# Shaping a nanobody against a Chloroflexota CSD protein

The target is a CSD domain-containing protein from Chloroflexota.

Target sequence: MPYRDTWATCAECEKRFIFTVEEQRRLANIGFEVAAPALCPDCRKRAEPTPGPQEGIVKWYDPEKGYGFIIQRSGEEIFFHRTGIAMDGPDRFPEGARVTYLVEQTARGPQAVEVALMEEEE

Starting nanobody, numbered sequentially rather than by an antibody scheme: QVQLQESGGGLVQAGGSLRLSCAASGTIFEDYWDGWYRQAPGKQREWVAGIFDDGVTYYADFVKGRFTISRDNAKNTVFLQMNSLKPEDTAVYYCNRTDFDDLDRPGPWGKGTQVTVSS

Predicted starting complex, target first:
């Protein structure tokens, strides 16, 4: 599992940037696929959330309270409530589980909706 | 019904700090969310930070680690510690408690507390 700094090209500004070992380890540690992002760090900070499905990793979900948090690819966390789970979805989301979700902007901040478990490699 | 009253605002120089307080009175909901919001003149009210009844916290992206929400359960008080203040943080700050089972209806808004950050 040796990681090395690699060069990537930003899809927005075409600036070259380094996909660092530190970021590679961070992605692997939280359960994401280790792949260079499409945008450089500066363009990522300016980007609006991409419309459509996102991938995340469940930080935790409390089924009795009916809410939890998902770790986004950026490392930021997004709230979800059981009412935002996809139709016929499970009532449990284990820590570390991979999910897909949509981002809904609400008066109380962004929240994940249509949350669904992804199948993980065995 | 829960009553919330904001305090602690004031005038501060850029780079300074303020600590806002939100005193809650009334009945406690089993599942609730306390939040800080702000509204600058001519802008819509925007969410700043939130804290759940079990102490879990959540922040808007523009906070960038500068603000910290916390609660003192013994005093039924929610705080917003604001550090590294910028002129764009100038606004009236409100706190609000939402019943978690009625997420689309925040409680009544209070008068807020004015925060003014001078350059």

Every structure and binding outcome here comes from prediction, not measurement.

## The CDR2 and CDR3 loops

The first design gives the binder alanine in place of Asp54, asparagine in place of Val56, glutamine in place of Tyr58 and aspartate in place of Thr98. The predicted consequence is stronger binding. The starting nanobody has no reliable placement on the target. Now Ala54 rests on target Trp60, Asn56 meets target Phe69 and hydrogen-bonds to target Glu77, and Gln58 bonds to the backbone of target Phe79 and Pro110. In CDR3, Asp98 forms a salt bridge with target Arg108. No single swap can take the credit, and all four are kept.

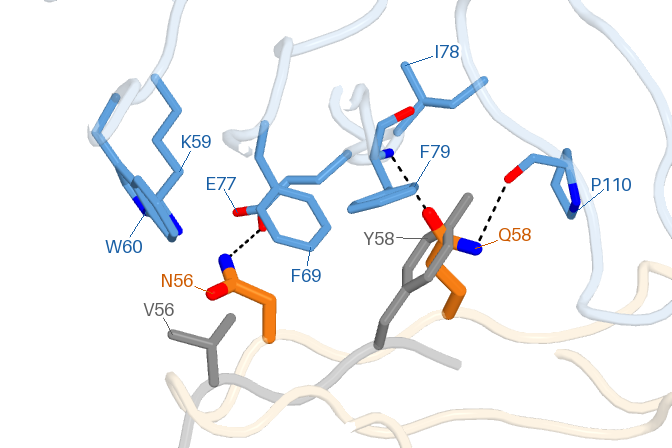
Glutamine replaces Tyr58 and asparagine replaces Val56 near target Phe69, Glu77, Phe79 and Pro110, with old side chains gray, new ones orange and target residues blue. Each close-up shows one of several predicted models, with close polar atoms joined by dashes; the text counts only contacts that most of the models share.

Carrying arginine in place of Phe52 and glycine in place of Ala54, the modelled complex appears far less stable than the best design so far. Phe52 had lain against target Phe69 and Phe79, and Ala54 against target Trp60, but now no dependable pose emerges. A charge among aromatic rings and a lost methyl group could both hurt. Neither swap stays.

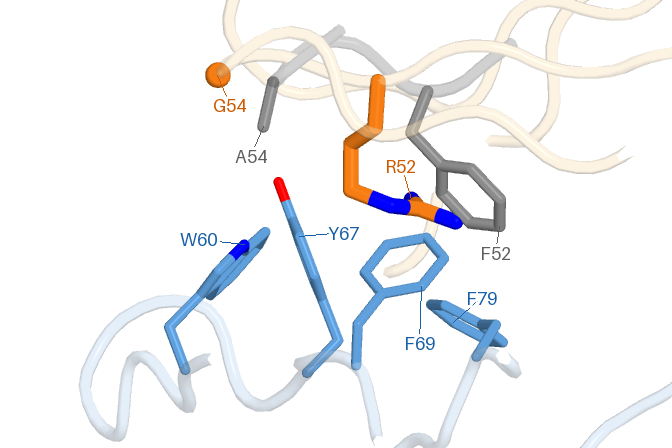
Arginine replaces Phe52 and glycine replaces Ala54, with target Trp60, Tyr67, Phe69 and Phe79.

With tyrosine in place of Leu103 in CDR3, predicted binding holds. The leucine's backbone had hydrogen-bonded to target Arg108, which the tyrosine only grazes. The ring seems to add little here, so leucine remains.

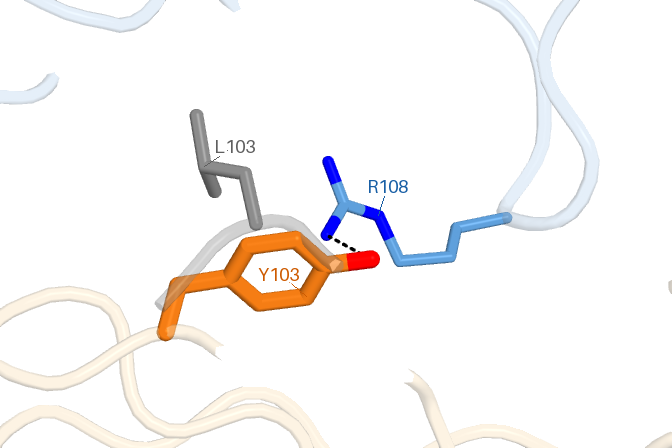
Tyrosine replaces Leu103 beside target Arg108, with the old binder overlaid on the new pose.

The design with leucine in place of Phe52 and serine in place of Asp102 is predicted to bind less strongly. Leu52 touches target Trp60, Tyr67 and Phe69 but gives up target Phe79. Ser102 preserves a backbone bond to target Arg108, although binder Trp33 leaves that arginine. The lost packing may explain the decline, and both swaps are dropped.

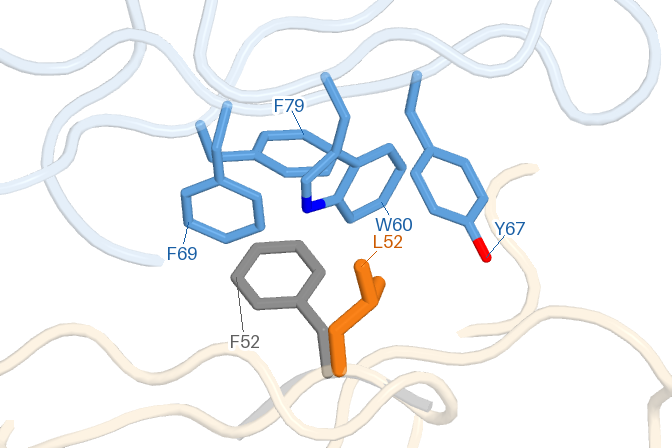
Leucine replaces Phe52 among target Trp60, Tyr67, Phe69 and Phe79.

When proline in place of Asn56 and glutamate in place of Asp98 enter the best design so far, computed binding weakens. Glu98 retains the salt bridge to target Arg108. Pro56 sits against target Trp60 and Phe69 but cannot donate the hydrogen bond to target Glu77. Binder Ala54 and Gln58 also lose contacts, suggesting a disturbed CDR2. The pair is discarded.

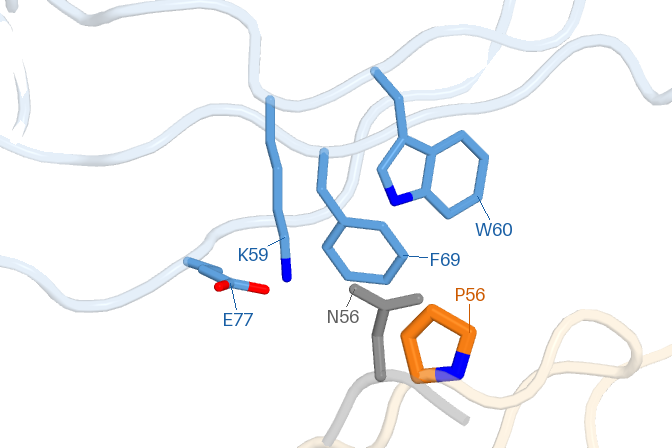
Proline replaces Asn56 near target Trp60, Phe69 and Glu77.

## CDR1 and its neighboring loops

Next come lysine in place of Asp31, alanine in place of Phe52, threonine in place of Gln58 and phenylalanine in place of Leu103. The predicted result is about the same binding. In CDR1, Lys31 reaches target Lys65 and the backbone of target Glu64, but nears the like charge of target Arg82. Ala52 contacts target Tyr67 and Phe69 while losing target Phe79, Thr58 loses the glutamine's hydrogen bonds, and Phe103 adds packing against target Arg108. Gains and losses may cancel, and nothing is carried forward.

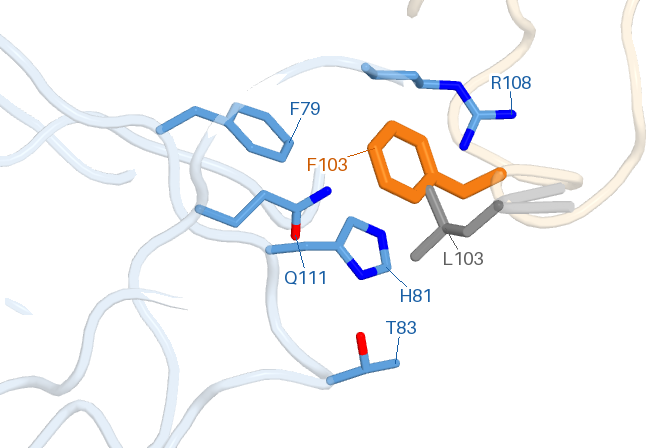
Phenylalanine replaces Leu103 near target His81, Arg108 and Gln111.

With isoleucine in place of Asp31 and tyrosine in place of Leu103, predicted binding improves. Asp31 had only brushed target Lys65, whereas the nonpolar Ile31 lies against both it and target Tyr67. Tyr103 keeps the backbone bond and leans on target Arg108 and Gln111. Since tyrosine alone made little difference, Ile31 appears to supply the gain, by itself or together with the ring. Both are kept.

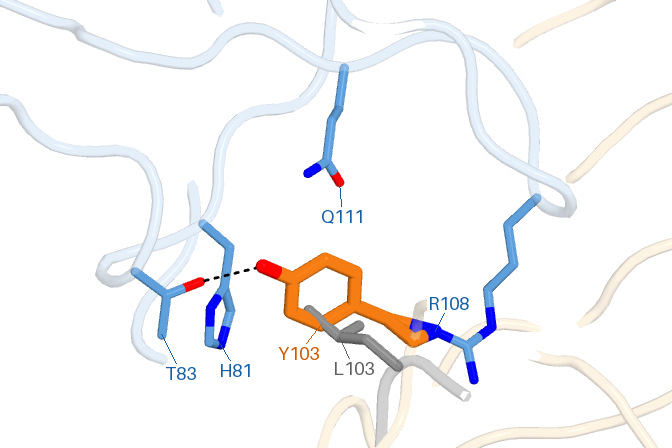
Tyrosine replaces Leu103 near target His81, Thr83, Arg108 and Gln111.

## Around target Tyr67 and Arg108

With isoleucine in place of Phe52, tyrosine in place of Asp53, leucine in place of Ala54 and tyrosine in place of Asp98, the modelled complex appears far less stable. In CDR2, Asp53 had formed a salt bridge with target Lys65 and a hydrogen bond with target Tyr67, and Tyr53 hardly reaches either. Tyr98 touches target Arg108 without pairing its charge. Ile52 loses target Phe79, and Leu54 loses a backbone bond to target Tyr67. Added bulk apparently cannot replace these interactions, and the swaps are dropped.

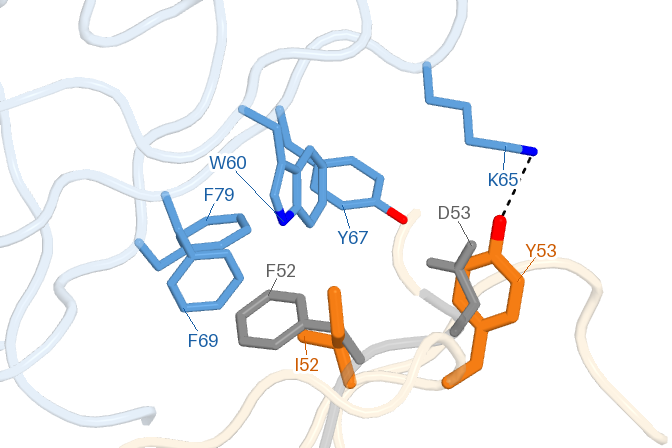
Isoleucine replaces Phe52 and tyrosine replaces Asp53 near target Lys65, Tyr67, Phe69 and Phe79.

The design with leucine in place of Phe100 is predicted to bind more strongly. This CDR3 ring had contacted target Tyr67, Phe79 and His81. Leucine stays on target Tyr67, and its backbone now bonds to target His81. Nearby, binder Asp101 gains a backbone bond to target Arg82, while Tyr103 reaches target His81 and hydrogen-bonds to target Arg108. A few other contacts disappear, but the smaller side chain probably lets the loop settle better. This lone swap earns the credit and is kept.

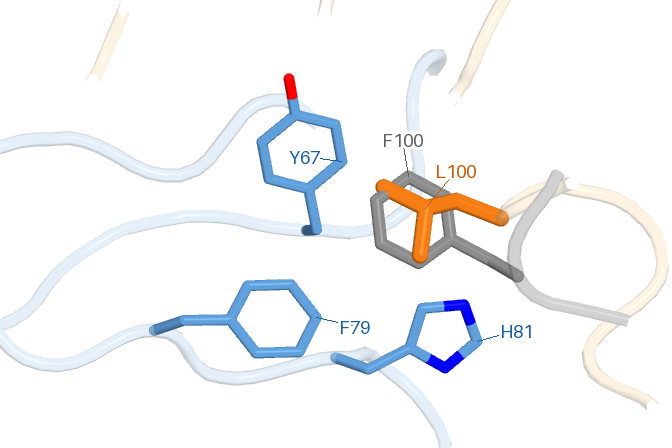
Leucine replaces Phe100 beside target Tyr67, Phe79 and His81.

When tyrosine in place of Asp53 and asparagine in place of Asp98 are introduced, computed binding weakens sharply. Tyr53 still touches and hydrogen-bonds to target Tyr67, and Asn98 still lies against target Arg108, but the salt bridges to target Lys65 and Arg108 are gone. That points to charge as the missing ingredient, although binder Ala54 and Leu100 also lose contacts. Both aspartates stay.

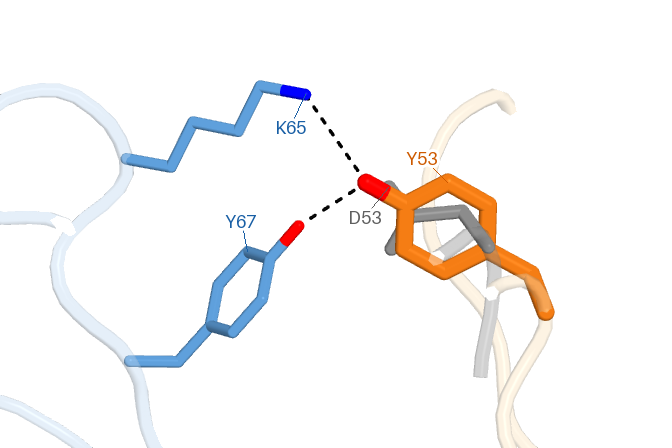
Tyrosine replaces Asp53 beside target Lys65 and Tyr67.

## CDR3 beside target His81

Another design has arginine in place of Gln58, isoleucine in place of Leu100, phenylalanine in place of Tyr103 and serine in place of Asp104. The expected consequence is weaker binding. Arg58 gains contacts with target Phe69 and Pro110, but Ile100 loses the backbone bond to target His81, and Ser104 the one to target Arg108. Phe103, lacking a hydroxyl, rests on target Thr83 without bonding to target Arg108 or Gln111. The CDR3 losses plausibly outweigh the gain, and the design is set aside.

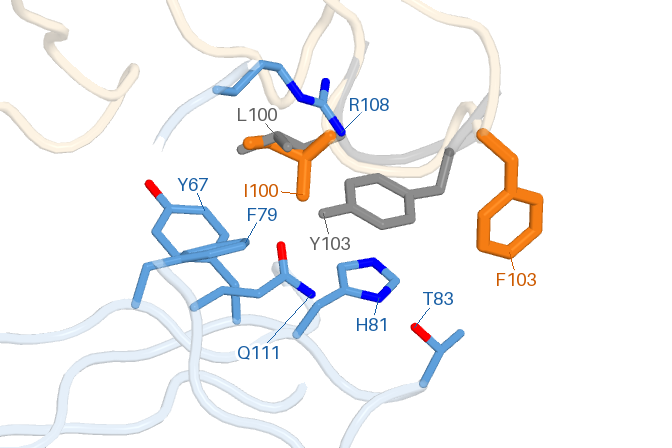
Phenylalanine replaces Tyr103 and isoleucine replaces Leu100 near target Tyr67, His81, Thr83, Arg108 and Gln111.

Carrying isoleucine in place of Phe52, leucine in place of Asp53, threonine in place of Asp98 and histidine in place of Tyr103, the modelled complex appears far less stable. Ile52 keeps the phenylalanine's aromatic partners, but Leu53 and His103 make no lasting contact, and Thr98 touches target Arg108 with no salt bridge. Lost charge pairing is again a likely contributor. None of the swaps is kept.

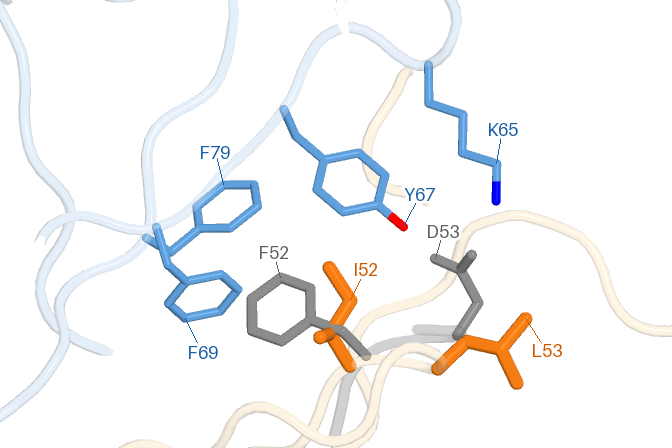
Isoleucine replaces Phe52 and leucine replaces Asp53 near target Lys65, Tyr67, Phe69 and Phe79.

With asparagine in place of Asp53, tyrosine in place of Leu100, asparagine in place of Asp101 and glutamine in place of Tyr103, predicted binding worsens greatly. The neutral asparagines give up salt bridges to target Lys65 and Arg82, and Gln103 finds no steady partner. Tyr100 reaches target Phe79, His81 and Gln111, but the whole pose moves, making blame hard to assign. This design is also dropped.

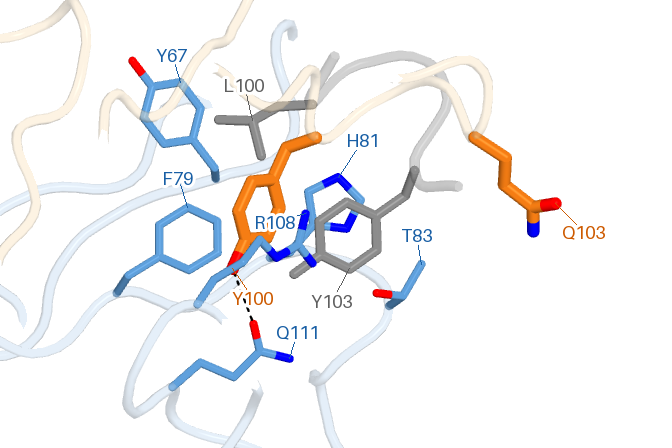
Tyrosine replaces Leu100 and glutamine replaces Tyr103 near target Phe79, His81, Arg108 and Gln111.

## Around target Trp60 and Phe69

The design with glutamine in place of Trp33 and leucine in place of Gln58 is predicted to bind more strongly. By now Gln58 has lost its early hydrogen bonds and only skims the surface, whereas Leu58 fits against target Phe69 and Glu77. In CDR1, Gln33 largely releases the tryptophan's contact with target Arg108. Binder Asn56 also gains target Trp60, and Leu100 gains target Phe79. Better coverage of the aromatic surface is a plausible reason, though the swaps' effects cannot be separated. Both are kept.

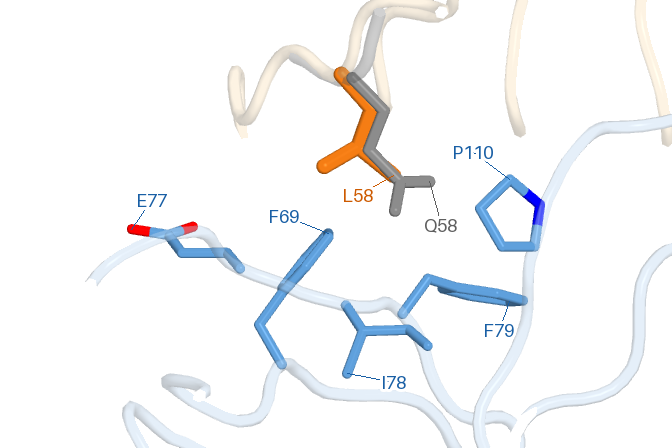
Leucine replaces Gln58 near target Phe69, Glu77, Phe79 and Pro110.

When tryptophan in place of Gln33, lysine in place of Ala54, threonine in place of Asp98 and leucine in place of Tyr103 are introduced, computed binding weakens. Trp33 returns to target Arg108, and Lys54 forms a salt bridge with target Asp62. However, Thr98 loses the bridge to target Arg108, and Leu103 the hydrogen bond to target Gln111. The new contacts seem not to compensate, so the best design so far stands.

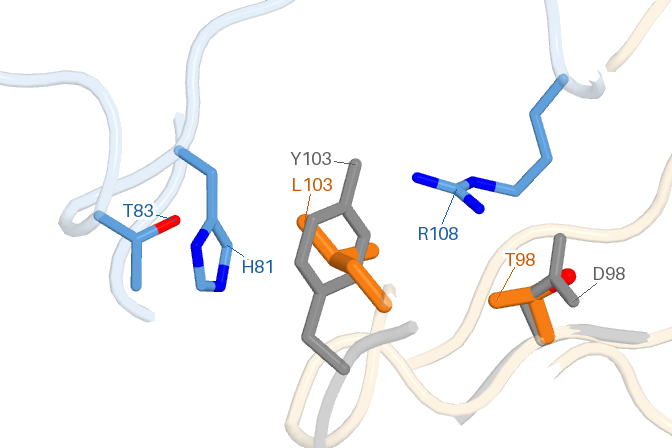
Leucine replaces Tyr103 and threonine replaces Asp98 near target His81, Thr83 and Arg108, with the old binder overlaid on the new pose.

For lysine in place of Asp53 and phenylalanine in place of Ala54, the predicted consequence is much weaker binding. The old pair had engaged target Trp60, Lys65 and Tyr67, but the new design cannot be placed with confidence, leaving no contacts to explain the result. Lys53 may repel target Lys65, and Phe54 may crowd target Trp60. Both are rejected.

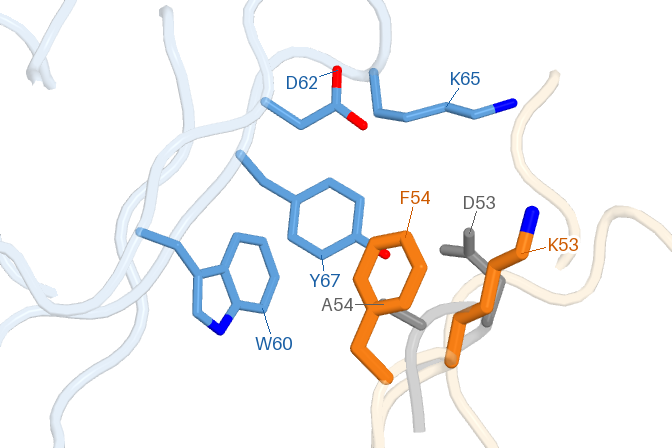
Phenylalanine replaces Ala54 and lysine replaces Asp53, with target Trp60, Asp62, Lys65 and Tyr67.

## The whole interface

The best design overall is the one that adds Gln33 and Leu58: QVQLQESGGGLVQAGGSLRLSCAASGTIFEIYQDGWYRQAPGKQREWVAGIFDAGNTLYADFVKGRFTISRDNAKNTVFLQMNSLKPEDTAVYYCNRDDLDDYDRPGPWGKGTQVTVSS

It differs from the start at Ile31, Gln33, Ala54, Asn56, Leu58, Asp98, Leu100 and Tyr103. It is predicted to bind far better, with moderate confidence in the modelled interface.

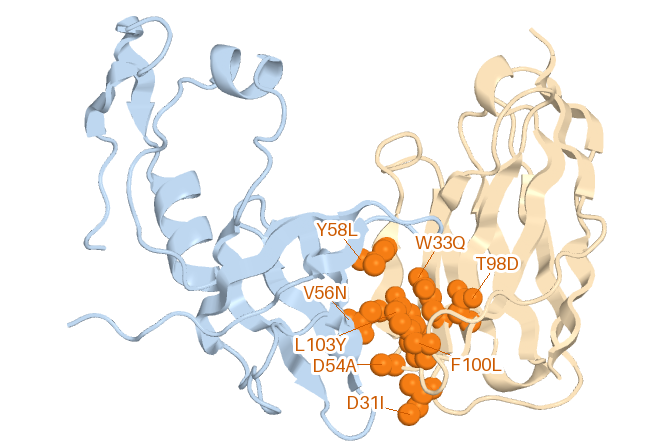
The final complex shows the target in pale blue and the binder in pale orange, with side chains that differ from the start as orange spheres.

The predictions favor a binder that covers target Trp60, Tyr67, Phe69 and Phe79 with mostly nonpolar side chains: Ile31, Phe52, a small Ala54, Leu58 and Leu100, assisted by Asn56. Bigger is not always better, since leucine beats phenylalanine at binder position 100 and one design tolerates alanine at 52.

They also favor aspartates at binder positions 53 and 98, facing target Lys65 and Arg108, and a tyrosine at 103 that can both pack and hydrogen-bond. In the unvaried framework, binder Trp47 lies along target Arg108 to Pro110, and binder Lys64 pairs with target Glu76.

The main thing to avoid is replacing either aspartate. Every design that loses Asp53 is predicted to be far worse, and every one that gives up Asp98 declines, even with glutamate. Arginine at binder position 52, proline at 56 and bulky residues at 54 are also suspect. All of these come with other swaps, so the warnings rest on patterns rather than isolated tests.